Designing an antibody Fv against a Gaiella occulta monooxygenase

The target is an antibiotic biosynthesis monooxygenase from Gaiella occulta, or possibly one domain of it.

Target sequence: MQALEMARFRVAPERVTEMREKRKVALEALRGEFPGLVSEQLVRLDERTWMDLIVWDTRETADTAAERAPQIPEAAAYFGALDEVVAMEHGEVVHSG

Starting Fv: VH: EVQLVQSGAEVKKPGASVKVSCKASGYTFTNYDMYWVRQAPGQGLEWIGEIDPKKGKANFNEKFKSRATLTVDTSTSTAYLELSSLRSEDTAVYYCARSAETEYWGQGTLVTVSS VL: DIQMTQSPSSLSASVGDRVTITCKASQNIYWFLAWFQQKPGKAPKGLIRSVSTLQSGVPSRFSGSGSGTDFTLTISSLQPEDFATYYCQQSLELPLTFGQGTKVEIK

Structure prediction before any mutation:
């Protein structure tokens, strides 16, 4: 059963370019480390609030990725480009169109 | 250079209210949340709440929710913490800070509550 | 609420020593962990954000590691200016919570 990771975070407008560059590099590293990363979307909710939507092949893969990500240099660099996290949640994907 | 400059020390009686100000400079005030933290003498750090200065929306630690008010004045880039119904255990240094994991803190405001 | 527990509560060390402080969260906080330094009479100062990212101007002798519930702050070679109290803080969910602090004293 696929899992959806939902991370809502903030980044000041002047830091958005850095955040997006580091996110791109982080995702390349994560796909290499975790083949179970199915898809990703980055959503802007307002001028400084964003949401990462990541589909993982299983909840176990999602949990393992979250546990190991801080030791992956590219992922850590991306985390450091965020000003704050508003929420971090996981859900089960019960239907996809 | 980012600076957070707080109002001066206050001495209050139990049951009174206090309003601490935090004037921000060196960055776009509405781009970052303002956090409030306190530290009783010889004690650790306790989060009071946060405010989104653009939307004016605040979130509070439940411990303070009934007595604390967070406001901002975007025209002066100033955040305010008001704490009412003061008790002796509210004696503490009150800090403002920019964002949750920030390197930028105000200098602190000592509030003393005594009979 | 997420409880943060630091160990030790205090320690004595000599200049040049390697110092390790641990922080345990009562539940998984992923990488939403920061470290702060506070000297007597001063406001806290951010050291590390997101487990391992040094804040601006923080010397490279400071490092952070860990994930999930177990986190470590390390000072590789203690300097005279490092005598302070250190706090960990989780930023995953409200209310934000701090560890009780670890006081580092010179021997």

Binder residues are marked HC (heavy chain) or LC (light chain) and numbered sequentially along each chain; unmarked residues belong to the target. The site has a charged side, including R10, E14, D46, E47, R48 and E84, which faces the HC. A more hydrophobic side, including A66, P70, F79, V85 and M88, faces the LC. All structures and effects here are computed, and none has been confirmed by experiment.

1. With HC N31A + HC D33F + LC S50A in place, predicted binding is about the same as for the starting design, which is retained. HC A31 loses the hydrogen bond to E14. HC F33 gives up salt bridges to R10 and R48 and packs against R10, but also removes a negative charge beside E84. LC A50 settles against F79. Losses and gains may cancel.

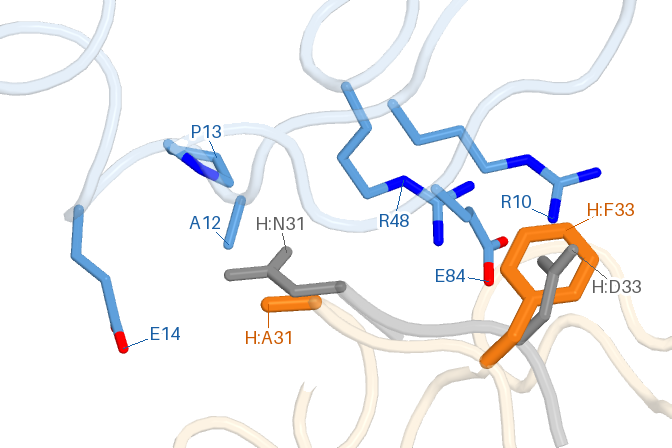
HC D33F and HC N31A near R10, E14, R48 and E84, with old side chains gray, new ones orange and target residues blue. Each close-up shows one of several predicted models, with close polar atoms joined by dashes; the text follows the consensus of the predictions, so the two can differ.

2. The LC Y30D variant is likely to bind far less avidly than the starting design. The tyrosine lies against A66, M88 and H90, whereas with aspartate no reliable complex emerges. A short, charged side chain probably cannot cover this largely nonpolar patch.

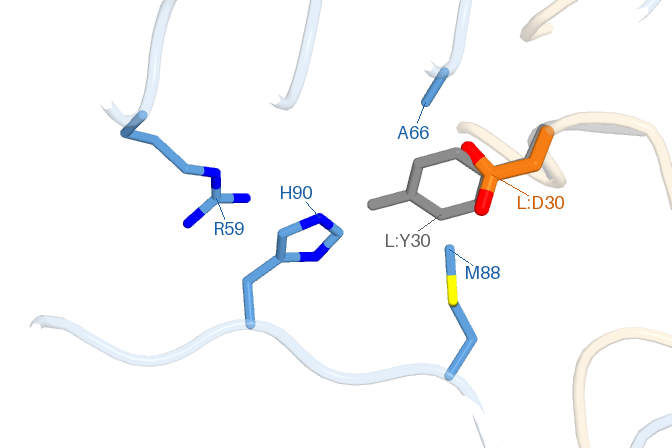
LC Y30D, overlaid on the earlier pose, near A66, M88 and H90.

3. HC Y32L + HC D52A + LC Y30I yields a binder predicted to grip much less firmly. Its placement is uncertain, so new contacts cannot be read. It lacks the groups that hydrogen-bond to E14, pair with R48 and lay a ring over M88, and any of these losses could matter.

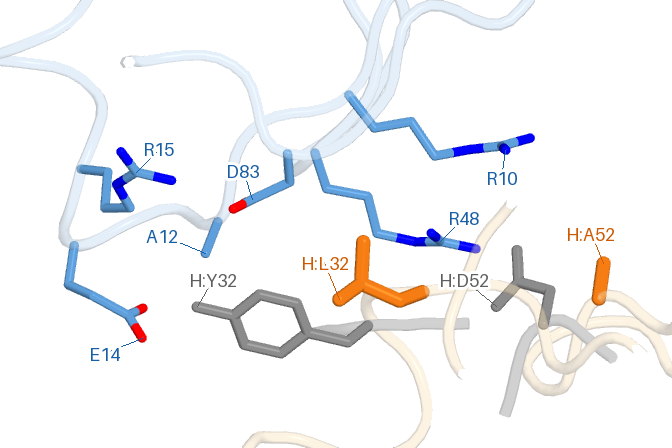
HC Y32L and HC D52A near A12, E14, R48 and D83.

4. With HC Y32F + HC K55F + LC T53V in place, computed binding stays level, and the starting design is kept. HC F32 still packs on A12 and D83 but cannot hydrogen-bond to E14. HC F55 loses the salt bridge to D46, while LC V53 gains packing on A76. Both polar links appear dispensable in this combination.

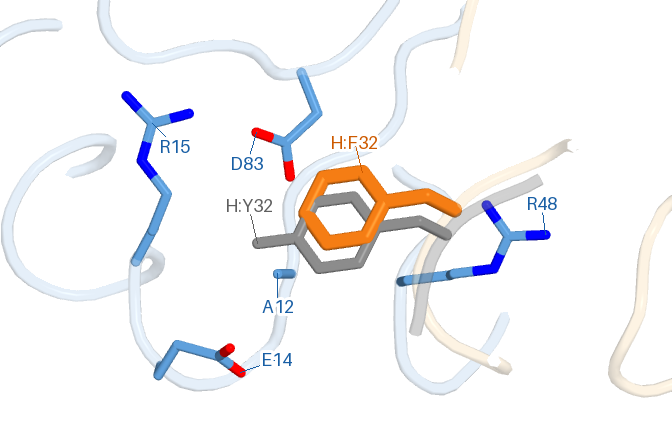
HC Y32F near A12, E14 and D83.

5. Due to HC Y35H + HC P53D + LC T53F, the modelled interaction is reinforced, and this becomes the best design so far. HC H35 preserves the tyrosine's hydrogen bond to E84, and HC D53 makes no lasting contact where proline grazed R48. LC F53 packs against the helix at G80, which threonine only brushed. The added packing may help, but no replacement is isolated.

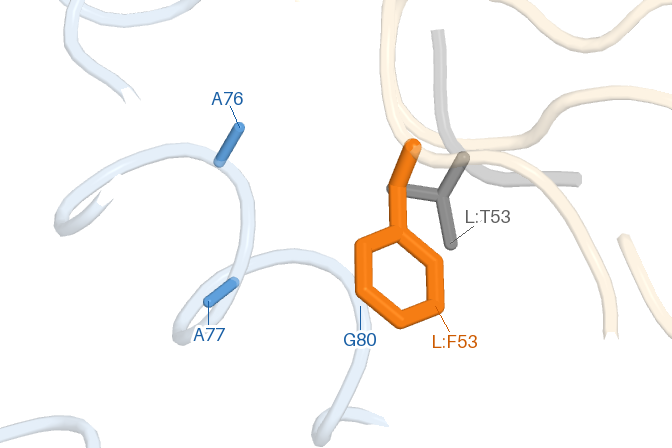
LC T53F near A76, A77 and G80.

6. Introduce LC W31F + LC V51G + LC F53E and what you get is a steep decline in predicted binding, with no dependable pose. The old residues cover A66, P70, F79, G80 and M88. A smaller ring, a deleted side chain and a new charge plausibly strip away too much nonpolar contact.

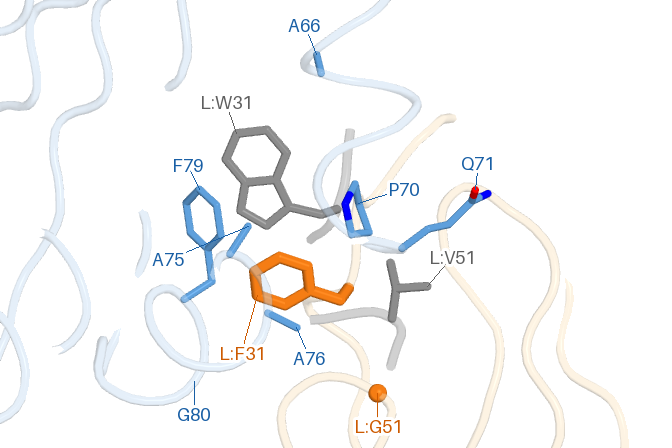
LC W31F and LC V51G near A66, P70 and F79.

7. With LC S50E in place, predicted binding is much weaker than for the best design so far. Both side chains pack on F79, so the contacts alone do not explain this. Alanine was tolerated in variant 1, suggesting that the position suits something small and uncharged.

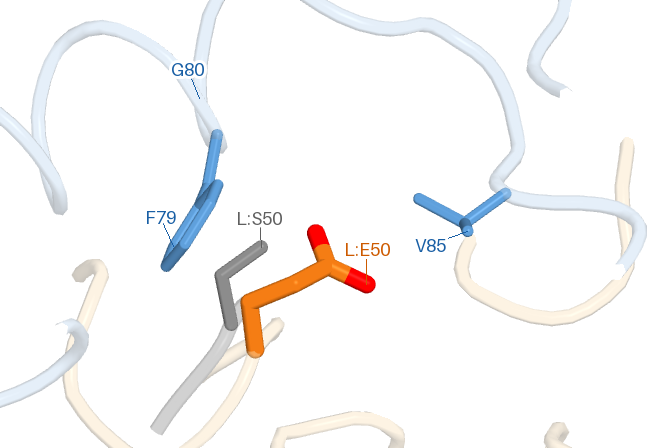
LC S50E near F79, G80 and V85.

8. The LC Y30F + LC F32Y + LC S91D variant is likely to bind far less avidly than the best design so far. LC F30 keeps M88 and H90 but loses A66, and LC Y32 retains packing on V85 and M88. LC D91, like serine, only skims V85, but puts a charge near that nonpolar residue. HC contacts also shift, leaving the cause unresolved.

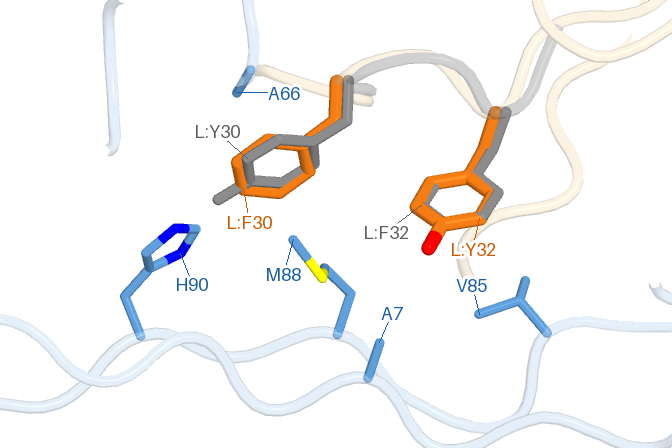
LC Y30F and LC F32Y near A66, V85, M88 and H90.

9. LC Y30K yields a binder expected to grip far less firmly, and it finds no convincing position on the target. Both charges have now fared badly here as single replacements, which suggests that the patch around M88 needs the tyrosine's broad, neutral surface.

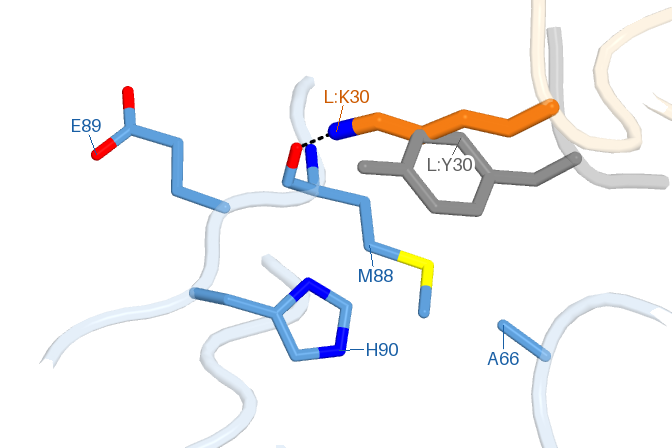
LC Y30K near A66, M88 and H90.

10. With HC S99G in place, predicted binding falls sharply. Serine packs against E84, whereas glycine makes no steady contact, and the hydrogen bond from HC H35 to E84 also disappears. This small CDR-H3 side chain may hold the surroundings of E84 in order.

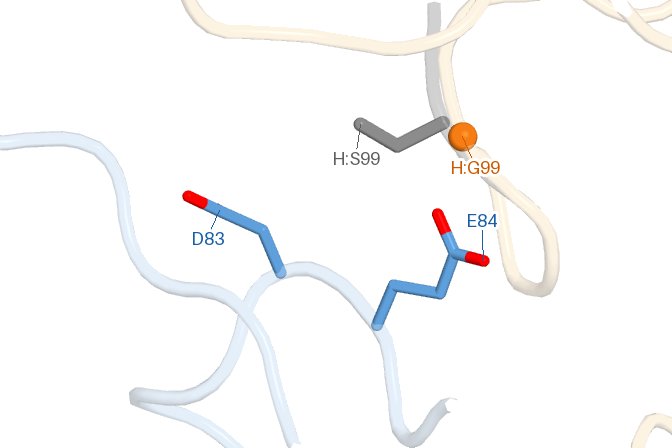
HC S99G near D83 and E84.

11. Due to LC S91Y, the modelled interaction is undermined. Tyrosine packs on V85, which serine hardly reaches, and LC R49 gains a hydrogen bond to the G80 backbone. These added contacts do not explain the decline; the ring may be too bulky.

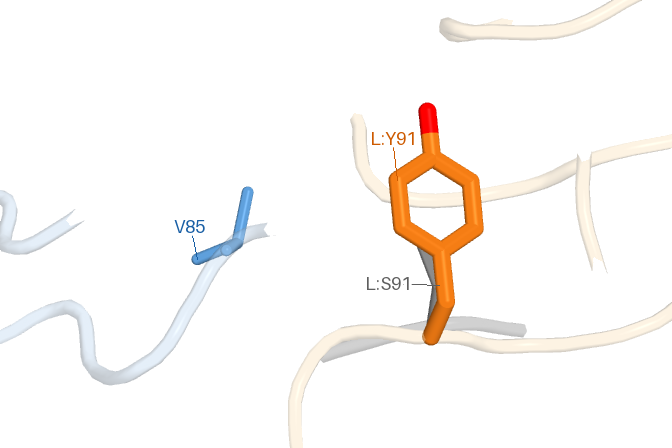
LC S91Y beside V85.

12. Introduce HC D33N and what you get is an improvement in predicted binding, making this the best design so far. Aspartate forms salt bridges with R10 and R48 but sits against the equally negative E84. Asparagine hydrogen-bonds to R48 and still packs on E84. Removing the repulsion while keeping a polar link, which phenylalanine in variant 1 could not do, apparently outweighs the lost salt bridges.

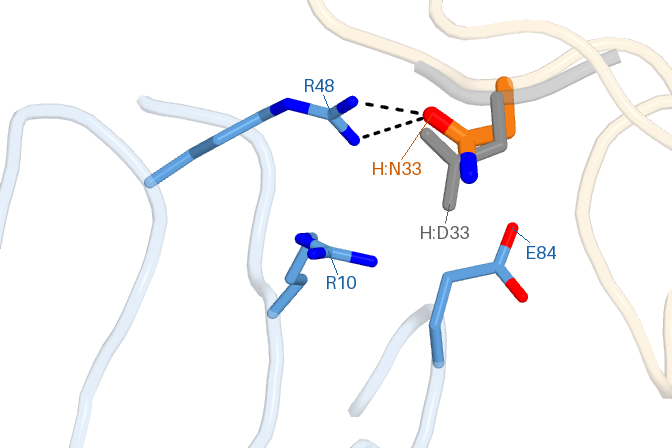
HC D33N among R10, R48 and E84.

13. With HC Y32F + LC Y30W + LC L92N in place, predicted binding is far weaker than for the best design so far. HC F32 loses its hold on E14, a change tolerated in variant 4. LC W30 covers M88 and H90 as tyrosine does and adds A66, while LC N92 stays as marginal near M88 as leucine. The LC replacements are the likelier cause, though the contacts do not show why.

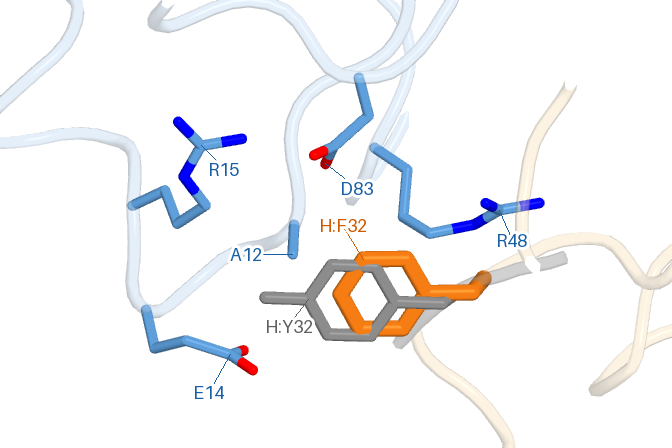
HC Y32F near A12, E14 and D83.

14. The LC Y30M + LC W31D + LC R49I variant is likely to bind much less avidly, and its pose is unreliable. Two rings leave the surface around F79 and M88, one exchanged for a charge. Isoleucine also cannot reproduce the arginine's hydrogen bond to the L82 backbone. The individual costs cannot be separated.

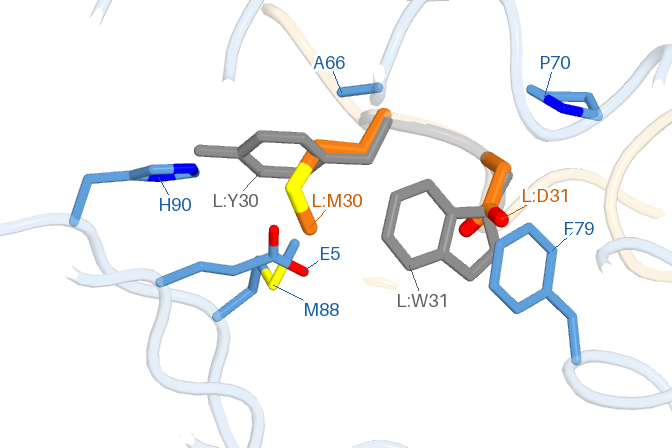
LC W31D and LC Y30M, overlaid on the earlier pose, near P70, F79, M88 and H90.

15. LC F53N yields a binder predicted to grip more firmly, and it becomes the best design so far. Phenylalanine at this stage rests on A76 and A77. Asparagine instead hydrogen-bonds to the A76 backbone, and LC R49 regains a bond to the D83 backbone. A well-placed amide seems to suit this helix better than a ring.

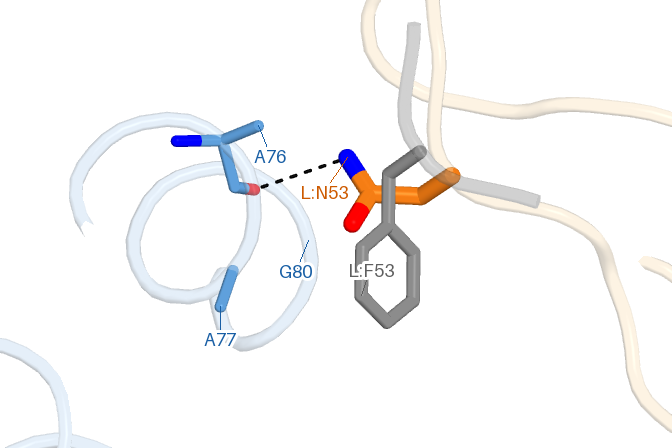
LC F53N near A76, A77 and G80.

16. With HC Y32K + HC K54Y + LC N53S in place, computed binding drops steeply, and no trustworthy pose remains. The original residues supply a ring on A12 and D83, a salt bridge to E47 and hydrogen bonds to E14 and the A76 backbone. Disturbing all three regions together probably costs too much.

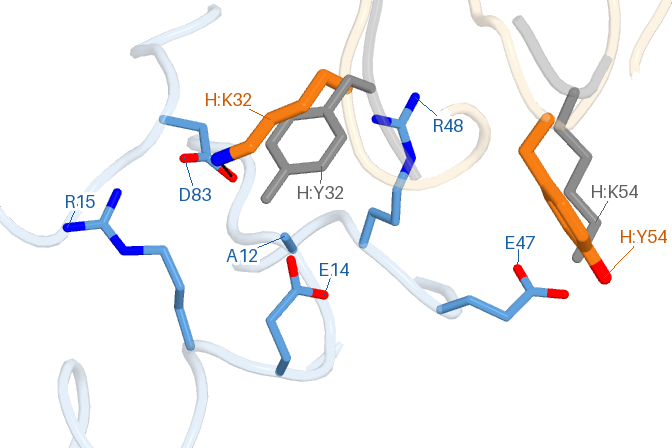
HC Y32K and HC K54Y near A12, E14, E47 and D83.

17. Due to HC N33H + HC D52Y + LC F32L, the predicted interaction is severely undermined. Both new HC rings lie against R10, replacing hydrogen bonds to R48 and E84 and a salt bridge to R48. LC L32 keeps V85 but loses M88, and HC K55 parts from D46. The loss may be spread over both chains.

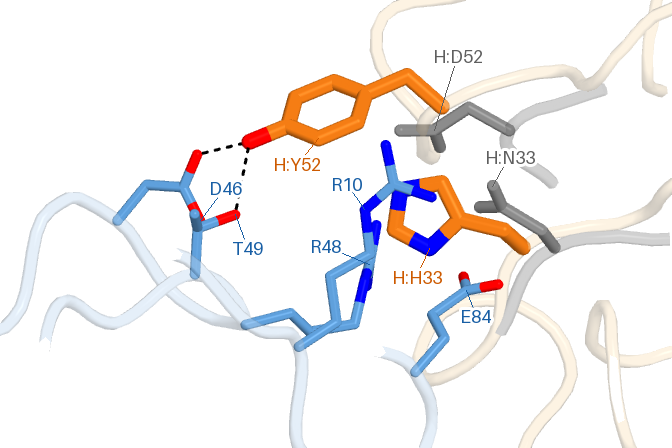
HC N33H and HC D52Y near R10, R48 and E84.

18. Introduce LC R49H and what you get is a decline in predicted binding. This framework arginine hydrogen-bonds to the backbone of L82 and D83, whereas histidine only packs on G80. The shorter side chain presumably cannot reach those backbone groups.

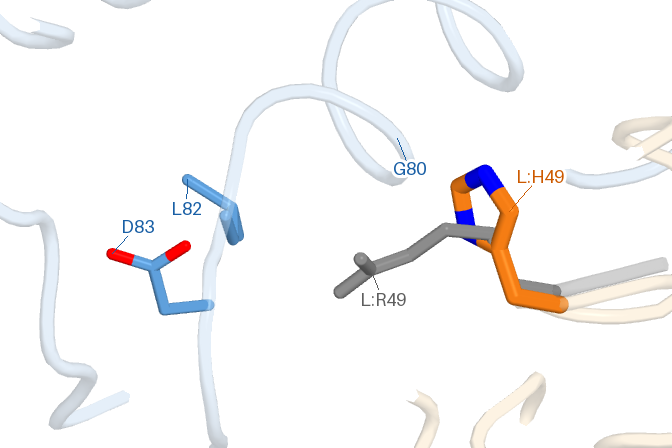
LC R49H near G80, L82 and D83.

The best design overall is variant 15, carrying HC D33N + HC Y35H + HC P53D + LC T53N relative to the start. It is predicted to bind far better than the starting design, with a confidently modelled interface.

Final Fv: VH: EVQLVQSGAEVKKPGASVKVSCKASGYTFTNYNMHWVRQAPGQGLEWIGEIDDKKGKANFNEKFKSRATLTVDTSTSTAYLELSSLRSEDTAVYYCARSAETEYWGQGTLVTVSS VL: DIQMTQSPSSLSASVGDRVTITCKASQNIYWFLAWFQQKPGKAPKGLIRSVSNLQSGVPSRFSGSGSGTDFTLTISSLQPEDFATYYCQQSLELPLTFGQGTKVEIK

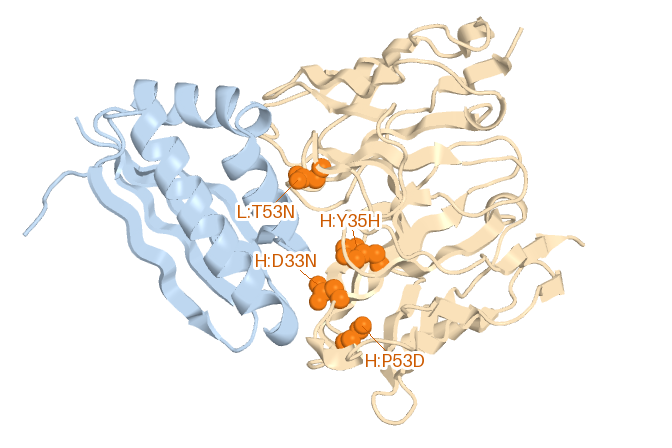
The final complex, with the target pale blue, the binder pale orange and side chains that differ from the start as orange spheres.

On the hydrophobic side, the predictions favor keeping LC Y30, LC W31 and LC F32 over A66, P70, F79, V85, M88 and H90. The evidence is strongest for LC Y30, since the other two were changed only in combinations. Nearby, they favor small, uncharged residues at LC 50 and LC 91, and hydrogen-bond donors that reach the target's backbone: LC R49 for L82 and D83, and LC N53 for A76.

On the charged side, they favor a neutral amide at HC 33 between R48 and E84, with HC S99 and HC H35 also holding E84. The best design keeps a ring at HC 32 and pairs HC D52 with R48 and HC K54 with E47, although none of these was tested alone. The predictions argue against charges at LC 30 or LC 50, an acid at HC 33, glycine at HC 99 and a bulky ring at LC 91.